# Substitutions in a minibinder against UPF0235 protein KC929_02990

The target is UPF0235 protein KC929_02990 from a Patescibacteria bacterium, possibly a single domain of it: MENKIRIAVRVQPNARVNRVEKVGVVSYRVMTTASPEAGKANQAVIKLLAKHLGVAASLITLISGGNARDKVFQIQT

The starting design is a 90-residue minibinder: SEEFKRELFDFFIDELENLAGENVGIDDSFFNAIKDLSLEEFLDVMASFILNIVRERGKEGKEKEFVKKIGDKTVIVRISNGKVEIEIRQ

Structure prediction before any mutation:
Amino acid sequence: MENKIRIAVRVQPNARVNRVEKVGVVSYRVMTTASPEAGKANQAVIKLLAKHLGVAASLITLISGGNARDKVFQIQT
Amino acid sequence: SEEFKRELFDFFIDELENLAGENVGIDDSFFNAIKDLSLEEFLDVMASFILNIVRERGKEGKEKEFVKKIGDKTVIVRISNGKVEIEIRQ
Repeated sequence: MENKIRIAVRVQPNARVNRVEKVGVVSYRVMTTASPEAGKANQAVIKLLAKHLGVAASLITLISGGNARDKVFQIQT
Repeated sequence: SEEFKRELFDFFIDELENLAGENVGIDDSFFNAIKDLSLEEFLDVMASFILNIVRERGKEGKEKEFVKKIGDKTVIVRISNGKVEIEIRQ
């Protein structure tokens, strides 16, 4: 059964640690040591979200905010 | 409705930029990505925006209230005790 959910994520790049914090029901804050370059930060965030959520990284797609701190991801469940 | 969500979104972005003291870089693509969430989830995203900015600016201890009338509804946003609460009144 295909199901998809969307989550909002605020990203802090160049952080001292890698951390995922759930802020609300569908909202997260992600700290990453990765640089703010969109390709690097986005890939790092996907990996951290995948680990936190217990899903394969390939099931997580960036929907909005590729070059912004505030992003929306879609997760296939 | 989508119109209610649009007006609410615009209101929150304005207040976020006031709190941050700068543009926050959130645009129509973000709104379009979340507009189909339930109202509860949509409000959760809006409250989380404010909470994140409050934490980044070190203003968790400040108390503040924003009020906006949208159609026949009044939206009240309260920042207190490190929390953000949104109430909709008719």

The site consists of target strands and their adjoining loops. Binder helix 2 and the preceding loop lie against target R6, S64 and D70 to V72. Helix 3 covers target A8 and G24 to S27 and forms salt bridges with R10, E21 and R69. All structures and binding outcomes here are predictions, with no experimental measurement behind them.

## Step 1: A33→E

Binder A33, in helix 2, packs on target V72 and makes a backbone hydrogen bond to R6. Per the model, A33→E probably impairs recognition severely. Glutamate keeps these contacts, adds a salt bridge to target R6 and touches I63. However, binder S29 loses its backbone bond to target S64, and binder I34 leaves target V72, suggesting that the longer side chain unsettles the helix.

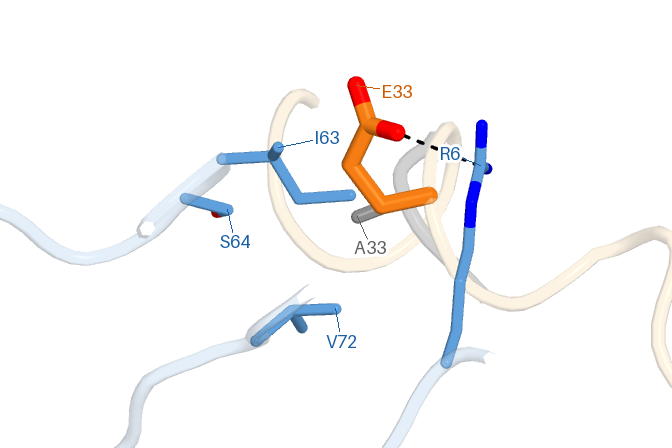
A33→E beside target R6, I63, S64 and V72, with the old side chain gray, the new one orange and target residues blue. Here and below, any dashes link polar atoms that lie close in one sampled model; the discussion ignores those that don't recur across predictions.

## Step 2: F30→N

Binder F30, also in helix 2, packs on target D70, K71 and V72 and forms a backbone hydrogen bond to S64. In prediction, the F30→N variant looks like a far worse binder than the best design so far. The model cannot place it reliably, so its contacts are unknown. A small amide presumably cannot replace the ring's broad nonpolar surface.

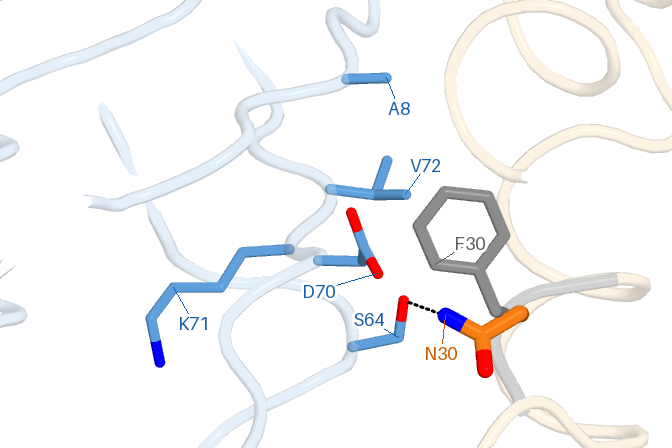
F30→N with target S64, D70, K71 and V72.

## Step 3: F30→V

F30→V exchanges the same ring, lying across target D70 to V72, for a short nonpolar side chain. In simulations, this variant is predicted to bind less favorably than the best design so far. Valine only grazes target S64, the binder shifts, and its S48 loses a hydrogen bond to target S27. Nonpolar character alone seems insufficient without phenylalanine's reach.

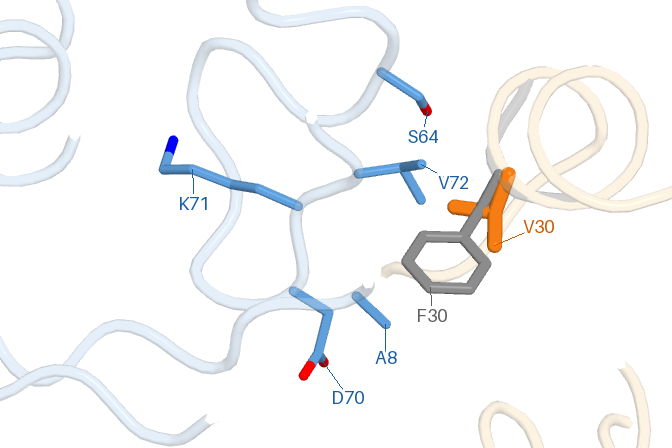
F30→V with target S64, D70, K71 and V72.

## Step 4: I26→N

Binder I26, in the loop before helix 2, rests on target D70. The predicted verdict on I26→N is much weaker binding. Asparagine makes no lasting target contact. Binder D44 and N52 gain hydrogen bonds, but F30 leaves target D70 and K71, and binder S29 loses its backbone bond to target S64. Isoleucine may therefore help position the neighboring helix.

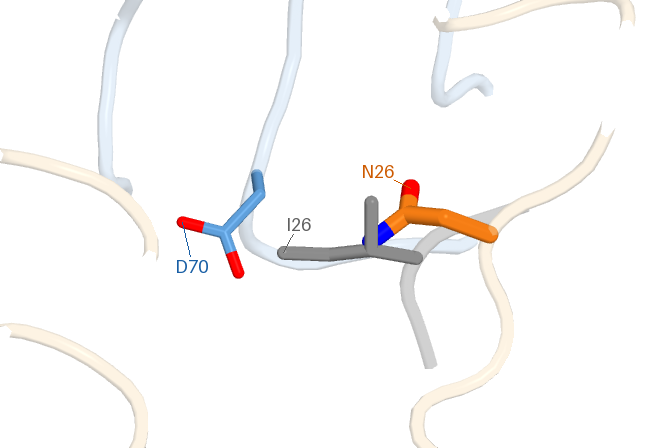
I26→N beside target D70.

## Step 5: V24→A

Binder V24, in the same loop, only brushes target D70. Per the model, V24→A probably leaves recognition intact. Alanine makes the same marginal contact, so the deleted methyl groups appear to contribute little. The starting design remains the best so far.

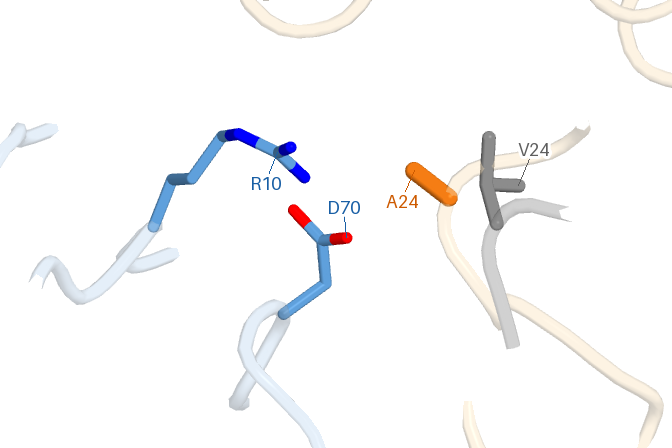
V24→A with target R10 and D70.

## Step 6: F30→K

F30→K puts a flexible, charged side chain where the binder's ring meets target D70 to V72. The variant looks, computationally, like a much poorer binder than the best design so far. Lysine touches target D70 and hydrogen-bonds to its backbone, but the position loses S64, K71 and V72. Binder I26, S29 and S48 also lose contacts, while D44 and N52 gain some. Added polar bonds apparently cannot compensate for the ring's packing.

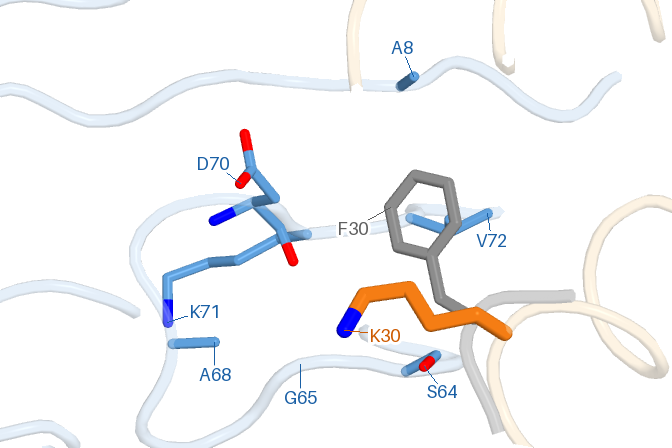
F30→K with target S64, D70, K71 and V72.

## Step 7: A33→P

A33→P replaces the binder alanine that contacts target R6 and V72. In the modelled complex, the variant is expected to bind far less favorably than the best design so far. Proline retains those contacts and adds target I63, but binder S29 and F30 each lose a hydrogen bond to target S64, and F30 leaves K71. Like glutamate, proline seems to disturb helix 2, perhaps here by straining its backbone.

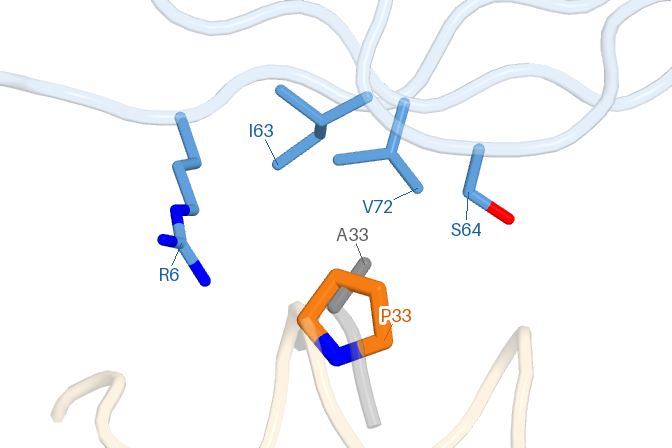
A33→P with target R6, I63, S64 and V72.

## Step 8: F30→P

F30→P removes the binder's aromatic contact with target D70 to V72 and constrains the backbone that bonds to S64. The computed verdict is that binding worsens. The binder adopts a different pose, with proline against target A8. As with the other replacements, loss of the ring probably deprives helix 2 of an anchor.

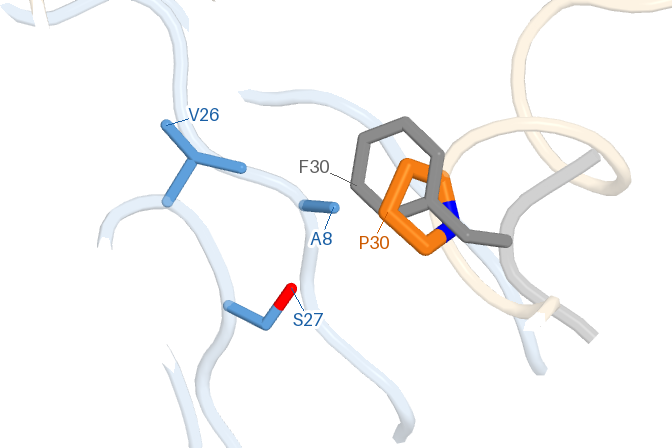
F30→P with target A8, V26 and S27, the old binder superimposed on the new pose.

## Step 9: S48→L

Binder S48, in helix 3, hydrogen-bonds to target S27. Per the model, S48→L probably impairs recognition greatly. The pose shifts and leucine lies against target R6, while binder I26 leaves target D70 and binder S29 and F30 lose their backbone bonds to target S64. Leucine may be too bulky for the space serine occupies.

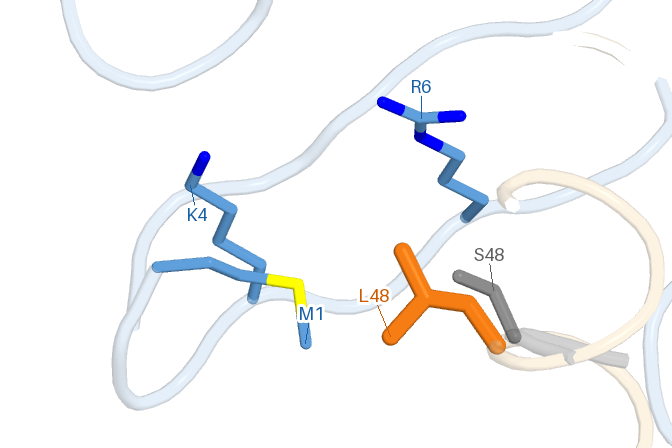
S48→L with target M1, K4 and R6, the old binder superimposed on the new pose.

## Step 10: V45→H

Binder V45, in helix 3, packs against target A8. The V45→H variant is predicted to be a far worse binder than the best design so far. No dependable pose emerges. A larger, polar ring plausibly fits poorly into this close nonpolar contact.

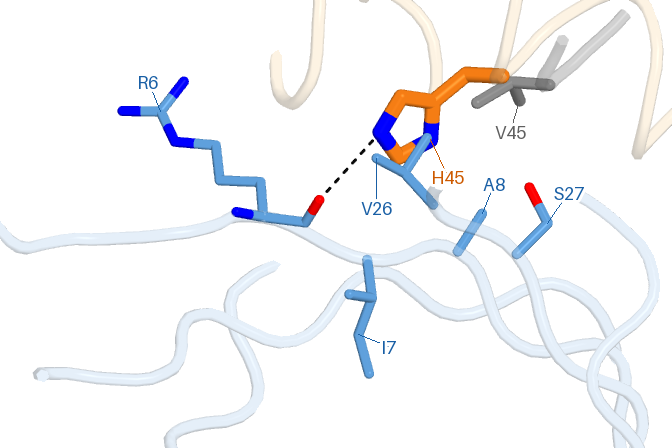
V45→H with target R6, A8, V26 and S27.

## Step 11: K5→R

Binder K5, in helix 1, has no persistent target contact. In simulations, the K5→R variant is predicted to bind more favorably than the starting design, and it becomes the best design so far. Arginine keeps the positive charge and likewise makes no steady contact, so the interface does not explain the gain.

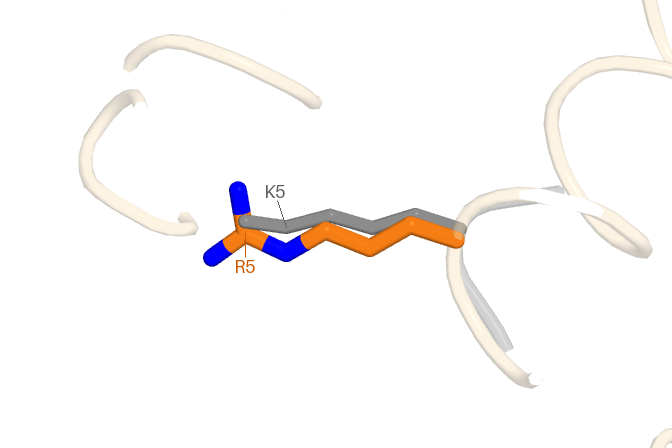
K5→R, with no target residue near enough to be drawn.

## Step 12: F12→I

Binder F12, further along helix 1, also lacks a stable target contact. The predicted verdict on F12→I is improved binding, and it is carried forward with K5→R. Isoleucine does not engage the target either. Altered packing within the binder is possible, but the contacts give no explanation.

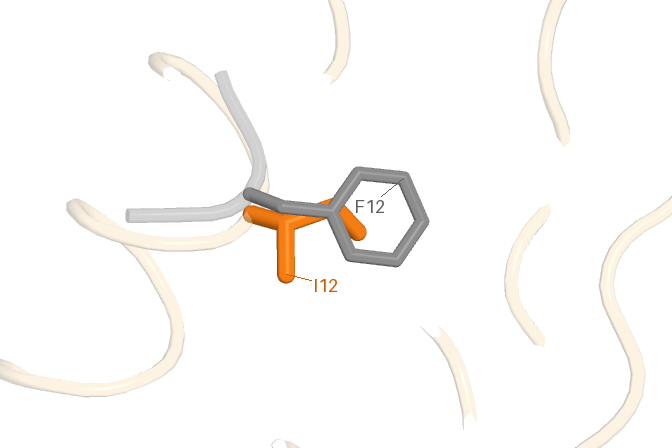
F12→I, with no target residue near enough to be drawn.

## Step 13: I26→V

I26→V shortens the binder side chain resting on target D70 by one carbon. Per the model, it probably impairs recognition relative to the best design so far. Valine still touches target D70, but binder I34 leaves target V72, and binder D44 loses a bond to the target S27 backbone. Together with the milder penalty than asparagine incurs, this suggests that both size and nonpolar character matter.

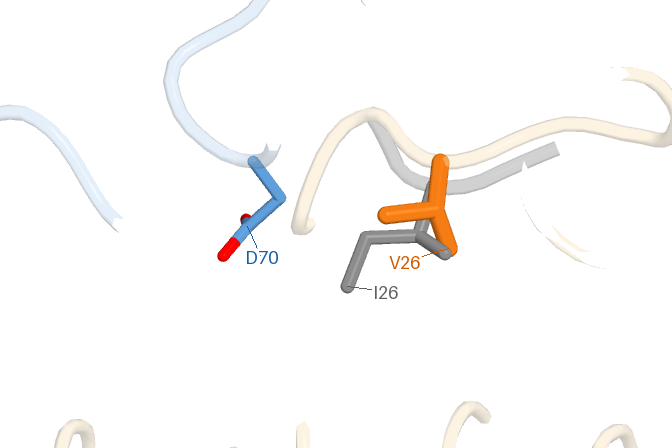
I26→V beside target D70.

## Step 14: L16→R

Binder L16, in helix 1, makes no sustained target contact. The L16→R variant looks, in the model, like a better binder than the best design so far, and replaces it. Arginine forms a salt bridge with target D70, although it also approaches the like-charged R10. Binder D27 gains contact with target G65, while binder I26 leaves target D70 and binder S48 loses its bond to target S27. The new charge pairing probably outweighs these costs.

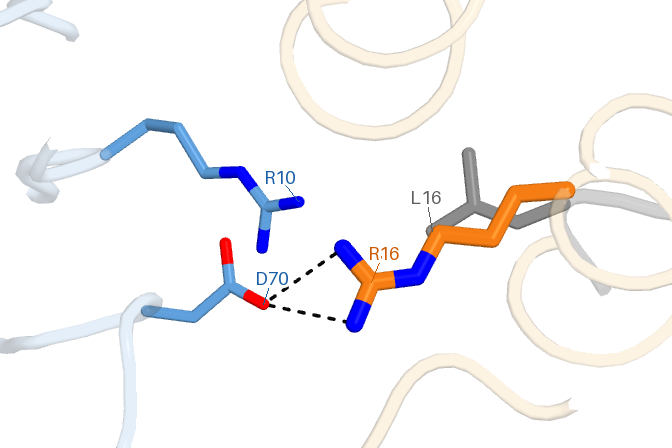
L16→R with target R10 and D70.

## Step 15: V45→F

V45→F enlarges the binder side chain that meets target A8. In simulations, the variant is predicted to bind far less favorably than the best design so far. The ring touches target R6, I7, A8, V26 and V72, and binder R55 reaches target V23, but binder D27, I34 and E41 lose their packing. Since polar and nonpolar rings both fare badly here, excess bulk is the likely cause.

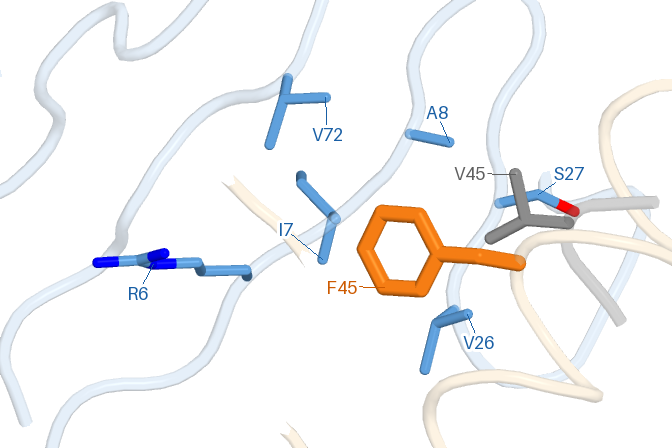
V45→F with target R6, I7, A8, V26 and V72.

## Step 16: E41→D

Binder E41, in helix 3, packs on target V26. The computed verdict on E41→D is essentially unchanged binding, and it is not retained. Aspartate preserves both charge and contact, suggesting that the extra length is unnecessary.

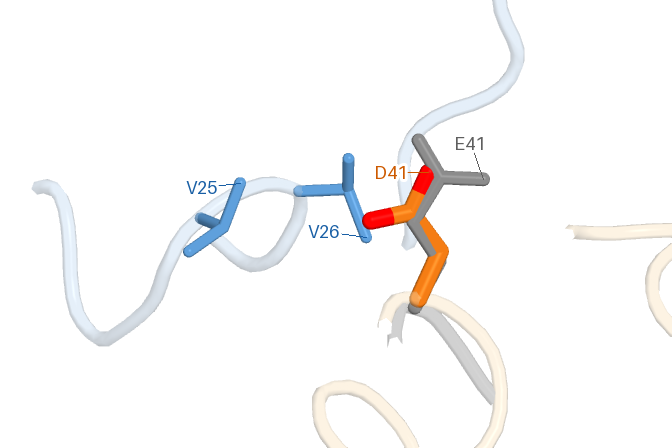
E41→D with target V25 and V26.

## The final design and what the target favors

The best design overall carries K5→R, F12→I and L16→R: SEEFRRELFDFIIDERENLAGENVGIDDSFFNAIKDLSLEEFLDVMASFILNIVRERGKEGKEKEFVKKIGDKTVIVRISNGKVEIEIRQ

Its interface is modelled with confidence, and it is predicted to bind far better than the starting design.

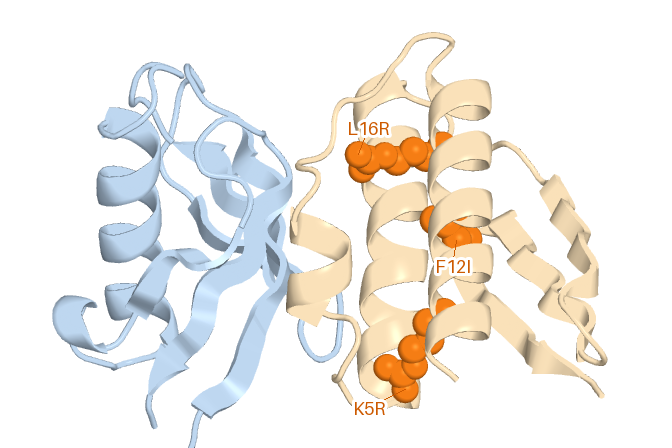
The final complex, with the target pale blue, the binder pale orange and side chains that differ from the start as orange spheres.

The predictions favor phenylalanine at binder position 30, spanning target D70 to V72, with isoleucine nearby at 26 and an undisturbed helix 2 against target S64. They favor compact residues where the surfaces meet closely: binder A33 against target V72, binder V45 against target A8, and serine over leucine at 48. Arginine at binder position 16 complements target D70. Binder R5 and I12 are also favored, for reasons the contacts leave open, while positions 24 and 41 tolerate modest shortening.

Other contacts persist but were not tested by substitution, including the hydrogen bonds from binder D44 to target V25 to S27 and the salt bridges from binder R55 to target E21 and from binder E56 to target R10 and R69. The changes to avoid, on these predictions, are loss of the ring at 30, a shorter or polar residue at 26, proline in helix 2, and added bulk at 33, 45 or 48, even when it creates new contacts.